Scientist: The target is a DUF3943 domain-containing protein from unclassified Myxococcales: MSAAPSAQAETSHYQEEAPTLFVDLFASTRIYPNADAALIGFAMGTVWRPSEKCVHLAGEGFARFGSRTLATGEQKMRTAGGAIGALWGTGDWDRWFGAGGMFDLGWARVGSRDDFVLSGYLRALLYWRLRKEFWVGLDARAGHVIVPVTVEGVGIKGPVVGIGIGAMWGKGKD

The starting minibinder is: SSSDKIKEIIRLTLTYVVEFLELIDEIKEKKKKDDDDDDDDEEVEIKVMKFLAKYAKELFDVSNQN

Colleague: All structures and effects here come from prediction, and real binding may differ.

Scientist: Suppose F51L and L52A go into the binder. What happens to binding?

Colleague: It probably weakens sharply. On the binder's second helix, Phe51 and Leu52 both cover target Ile165, and Leu52 also reaches target Gly166. Neither smaller replacement holds a contact. Uncovering that hydrophobic strand surface may be the cost, though I can't separate the swaps.

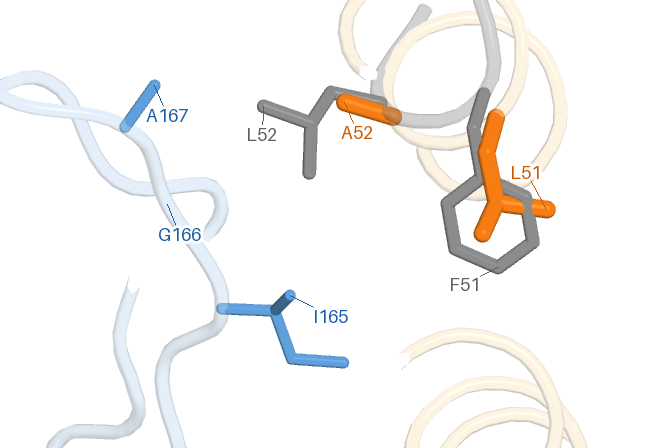
F51L and L52A near target Ile165 and Gly166, with old side chains gray, new ones orange and target residues blue. Dashes in these pictures mark polar contacts in a single prediction; a bond that most other predictions lack is treated as absent in the text.

Scientist: I10V with L14V, on the first helix: good idea or bad?

Colleague: Neither, as predicted binding holds steady. Binder Val10 still meets target Ile31, and the shortening at 14 gives up only a glancing touch on target Ile163.

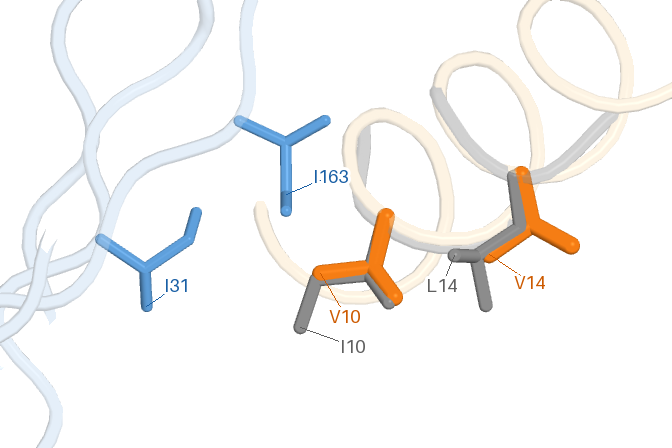
I10V and L14V beside target Ile31 and Ile163.

Scientist: Should I expect V44F and Y55F to boost binding?

Colleague: No, expect a decline. Binder Val44 nestles against target Leu130, Arg131 and Phe134, and phenylalanine loses all three, perhaps because it is too bulky. Binder Phe55 keeps the tyrosine's contacts with target Ala27 and Ile165, so I suspect position 44 more.

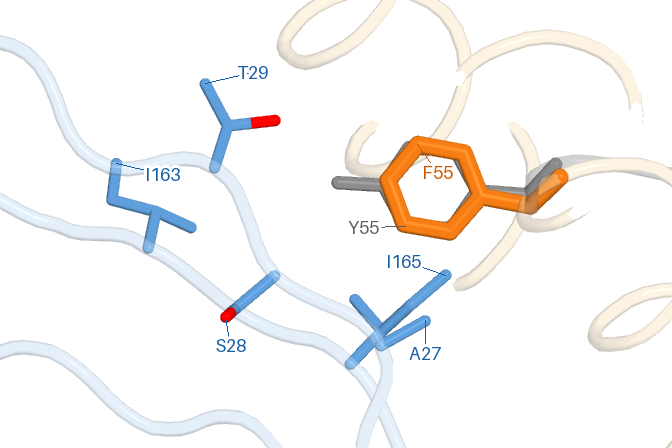
Y55F near target Ala27 and Ile165.

Scientist: What if the binder takes K31L and Y55H?

Colleague: Binding would probably weaken. Binder Leu31 replaces a like-charge encounter with target Arg131 with packing, which looks helpful. But the smaller, more polar His55 keeps only target Ile165 and loses target Ala27, and that may outweigh it.

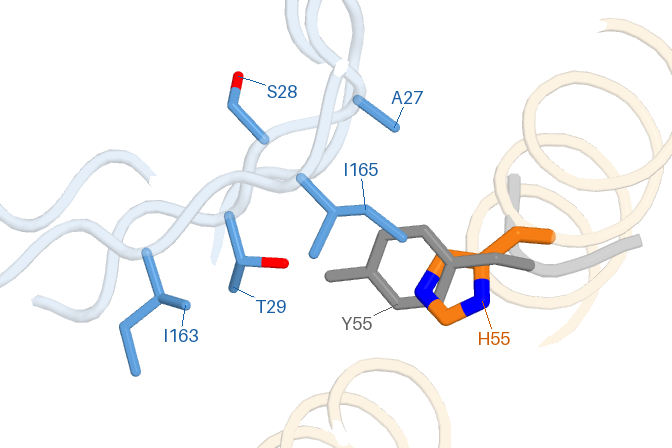
Y55H beside target Ala27 and Ile165.

Scientist: Are K28R and A56F a good idea?

Colleague: Yes, predicted affinity rises, and this becomes the working design. Binder Lys28 only grazes the target. Arginine's broad, charged tip forms a salt bridge with target Asp94 and hydrogen bonds to the backbones of Asp94 and Arg129, despite the target's positive Arg95 nearby. It also lies against target Trp128 and Leu130. Binder Phe56 adds target Gly41 to the alanine's contact with target Phe42. Either swap could contribute.

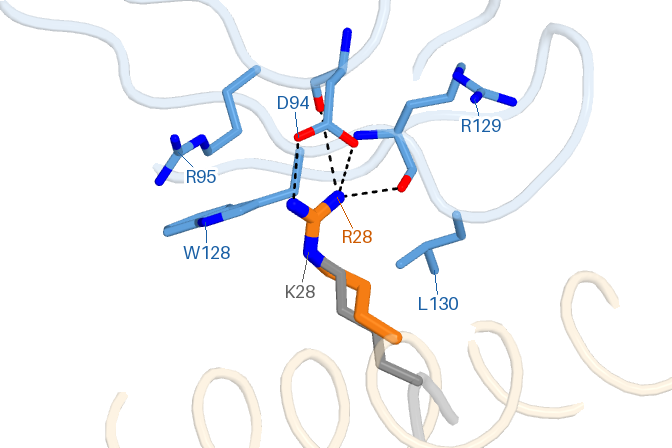
K28R among target Asp94, Arg95, Trp128, Arg129 and Leu130.

Scientist: Would V17L and I24Y improve on that?

Colleague: No, expect a steep decline. Binder Leu17 keeps target Leu138 and adds Ile165. Binder Ile24 sits against target Trp128 and Val136, whereas tyrosine trades Val136 for Leu130. Binder Leu21 also loses target Trp128, and binder Arg28 its salt bridge, so the large ring may be disrupting its neighbors.

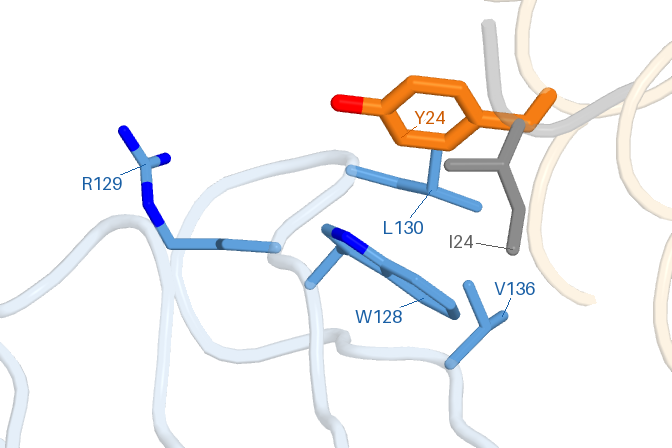
I24Y near target Trp128, Leu130 and Val136.

Scientist: Suppose we introduce S2N and K5R at the start of the first helix.

Colleague: Probably little changes. Binder Asn2 keeps the serine's contact with target Arg68 and its hydrogen bond to the target's Thr69 backbone. Binder Arg5 bonds to target Ser67, as lysine does, and adds a hydrogen bond to Thr69 and a salt bridge to Glu74. Competition from water may explain why these bring no gain.

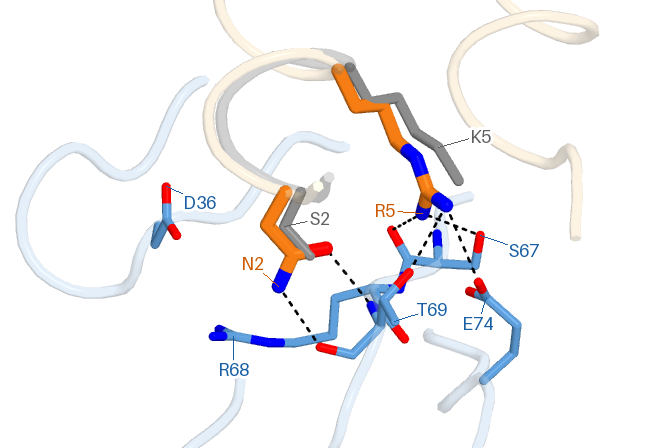
S2N and K5R near target Ser67, Arg68, Thr69 and Glu74.

Scientist: Good or bad for binding: E42R with M49F?

Colleague: Neither, according to the prediction. Binder position 42 only brushes target Arg131 with either charge. Binder Phe49 settles against target Phe134 and Ala167, where methionine makes little contact, but the design is no better overall.

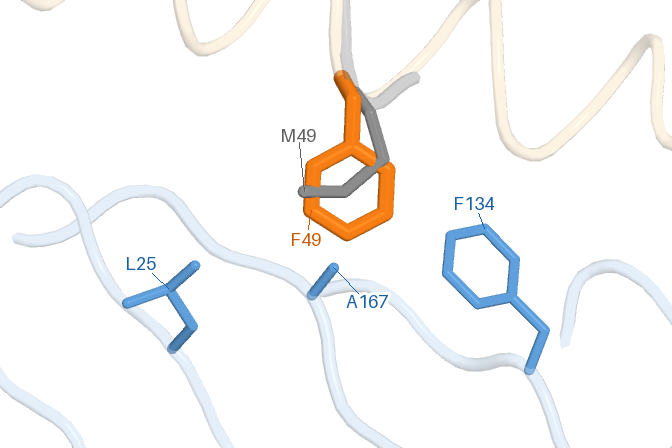
M49F near target Leu25, Phe134 and Ala167.

Scientist: Should I expect a boost from V17L paired with F56I?

Colleague: No, expect no change. Binder Leu17 extends from target Leu138 to Ile163 and Ile165, while binder Ile56 keeps target Gly41 and exchanges Phe42 for Ala27. Since leucine is tolerated here, I24Y is the likelier cause of the earlier drop.

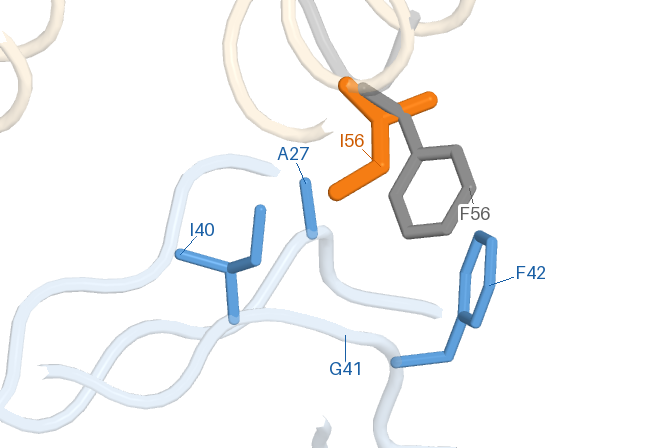
F56I near target Ala27, Gly41 and Phe42.

Scientist: What would E45D and F60A do?

Colleague: Probably very little. Binder Asp45, though shorter, retains the salt bridge to target Arg131 and the contact with target Phe134. Binder Ala60 nearly loses the ring's contact with target Ile40, which suggests that contact is dispensable.

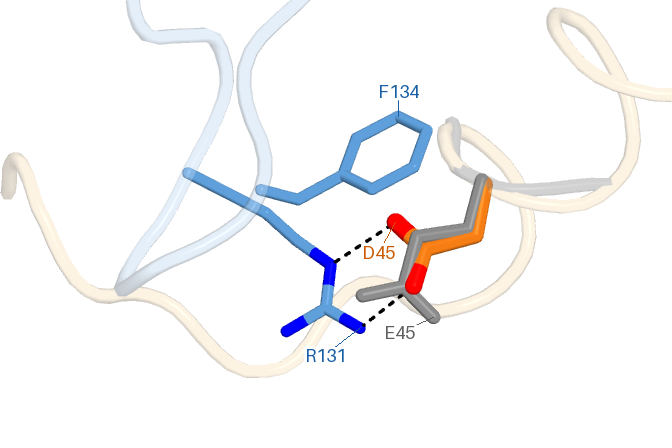
E45D beside target Arg131 and Phe134.

Scientist: Is L52S with F56L a good idea or a bad one?

Colleague: Neither; modelled binding stays level. Binder Ser52 lets go of target Ile165 and Gly166, and binder Leu56 keeps target Phe42 while trading Gly41 for Ala27. So Leu52 looks dispensable in this design. That points toward F51L, or the combined loss, in the first design, although the backgrounds differ.

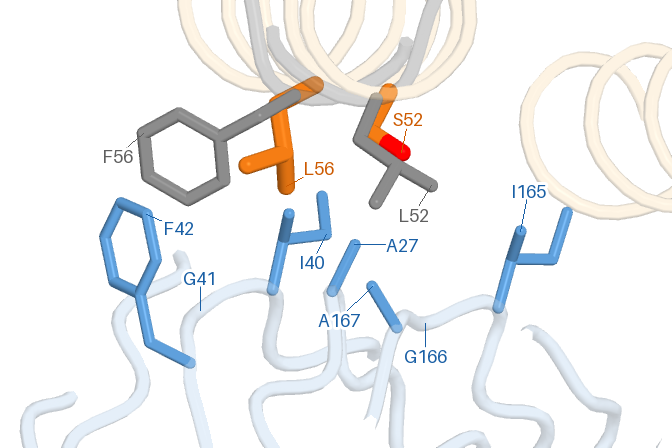
L52S and F56L near target Ala27, Phe42, Ile165 and Gly166.

Scientist: Can I expect R28T and L59Y to help?

Colleague: No, a large decline is likely. Threonine at binder position 28 is short and uncharged, and the whole network with target Asp94, Trp128, Arg129 and Leu130 disappears. Binder Tyr59 keeps the leucine's contact with target Ile40 but loses Thr29. I suspect the missing arginine most, though the tyrosine may share the blame.

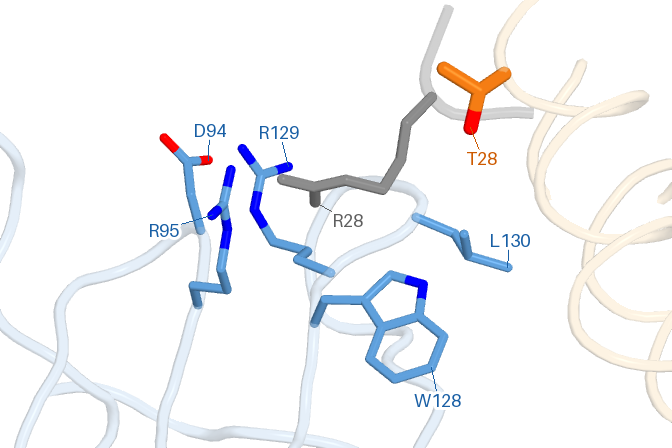
R28T near target Asp94, Trp128, Arg129 and Leu130.

Scientist: Suppose the swaps are L21M and V48A. How does binding respond?

Colleague: It probably stays about the same. Binder position 21 shifts from target Trp128 to Leu138, and binder Ala48 keeps target Phe134 but loses Val136. New contacts from binder Met49 and Leu52 may compensate.

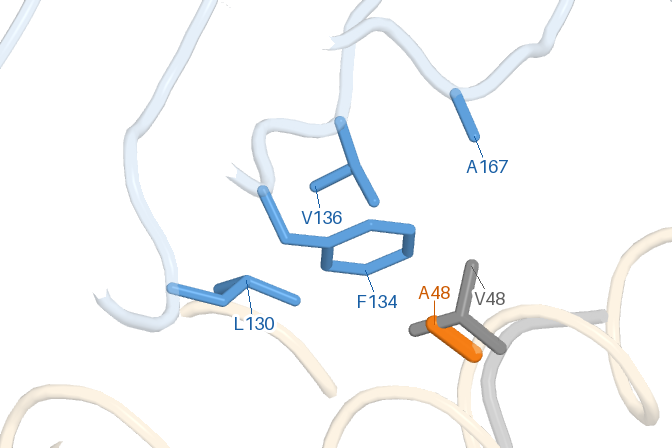
V48A near target Phe134 and Val136.

Scientist: I6F plus K31P: good idea or bad?

Colleague: Neither, really, with computed binding steady. Binder Phe6 adds target Ala38 to the isoleucine's contacts with target Ile31, Asp36 and Ala37. Proline can disturb a helix, but binder position 31 is near the helix's end and gives up only faint contacts with target Leu130 and Arg131.

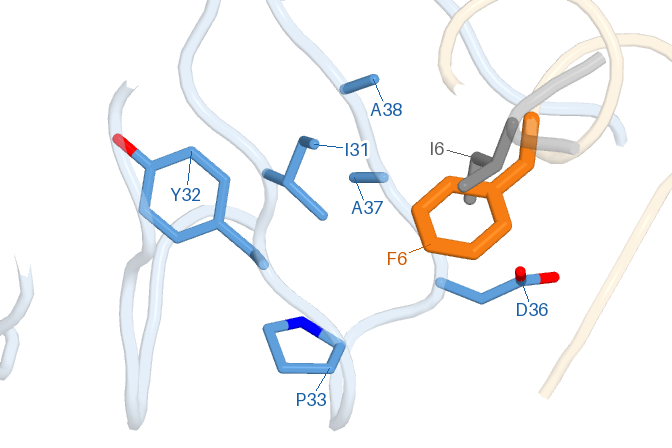
I6F near target Ile31, Asp36, Ala37 and Ala38.

Scientist: Should I expect T13D and E45I to boost binding?

Colleague: Yes, a boost is likely, and this becomes the working design. Binder Asp13 keeps the threonine's contact with target Ile163 and accepts a hydrogen bond from target Thr29, which binder Ile9 now touches too. Binder Ile45 gives up the salt bridge to target Arg131 but offers a wholly nonpolar side chain to target Phe134. Both are plausible sources of the gain.

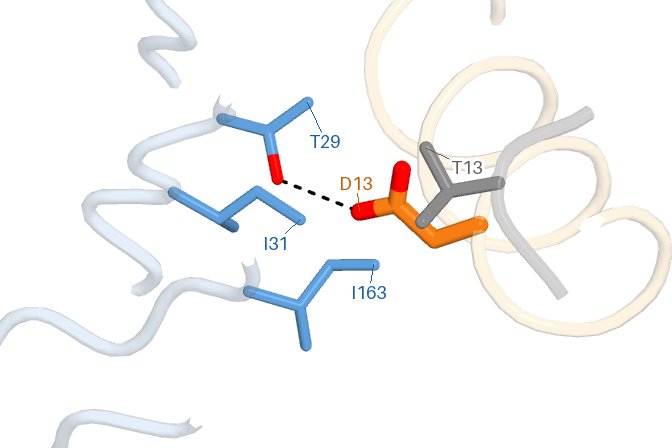
T13D near target Thr29 and Ile163.

Scientist: What happens if we then make S2N and D13N?

Colleague: Probably little. Binder Asn2 reproduces the serine's contacts with target Arg68 and Thr69. Binder Asn13 stays against target Ile163 but loses target Thr29, hydrogen bond included. That suggests neither the bond nor the aspartate's charge is essential, and hints that E45I matters to the previous gain.

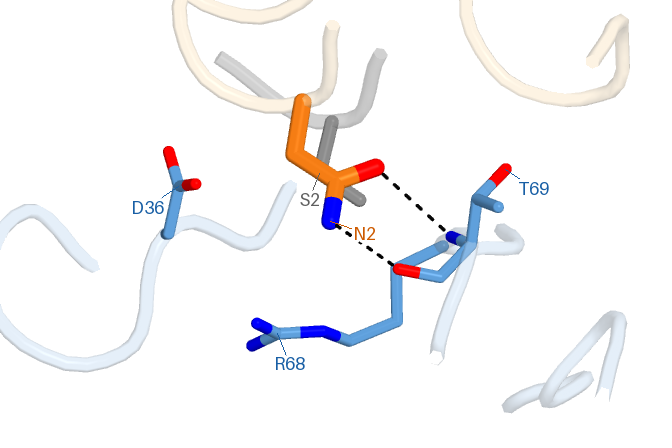
S2N beside target Arg68 and Thr69.

Scientist: And are S2N and K5R a good idea in this working design?

Colleague: They are neutral again, with predicted binding unchanged. Binder Asn2 adds packing against target Thr69, and binder Arg5 adds a hydrogen bond to the target's Ser67 backbone and a salt bridge to target Glu74. Extra polar contacts at this end seem to buy little.

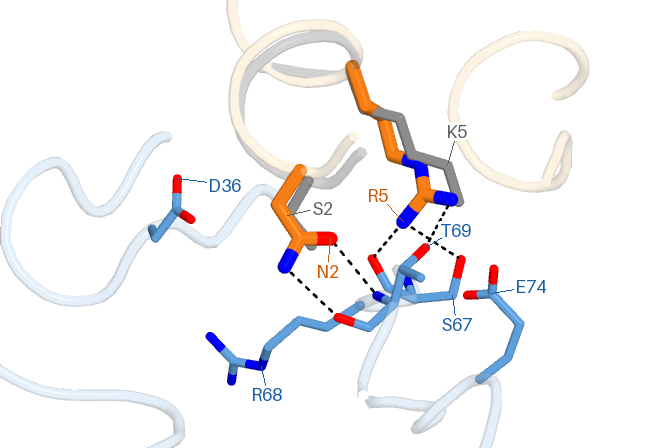
S2N and K5R beside target Ser67, Thr69 and Glu74.

Scientist: Which design is best overall?

Colleague: The one carrying K28R, A56F, T13D and E45I. It is predicted to bind far better than the start, with a confidently modelled interface.

Its sequence is: SSSDKIKEIIRLDLTYVVEFLELIDEIREKKKKDDDDDDDDEEVIIKVMKFLAKYFKELFDVSNQN

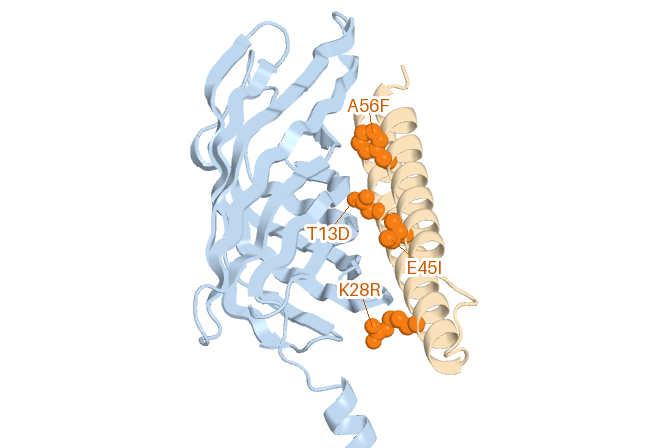
The final complex, with the target pale blue, the binder pale orange and side chains changed from the start as orange spheres.

Scientist: So what does this target want from a binder?

Colleague: The predictions favor two helices laying hydrophobic side chains across its strands. On the first, binder Phe20, Leu21 and Ile24 cover the target patch of Trp128, Val136 and Leu138, with an arginine at 28 reaching target Asp94 and the nearby backbone. Binder position 13 takes aspartate or asparagine beside target Ile163.

On the second helix, they favor compact nonpolar residues, binder Val44 and Ile45, against target Phe134, and tyrosine at 55 over target Ala27 and Ile165. Phenylalanine, isoleucine or leucine all suit binder position 56, and Leu59 meets target Thr29 and Ile40.

Since the swaps come in pairs, the warnings are inferences. Avoid large rings at binder positions 24 and 44, a short side chain at 28, histidine at 55, and shrinking 51 and 52 together. Be wary of tyrosine at 59, and expect little from more polar contacts at 2 and 5.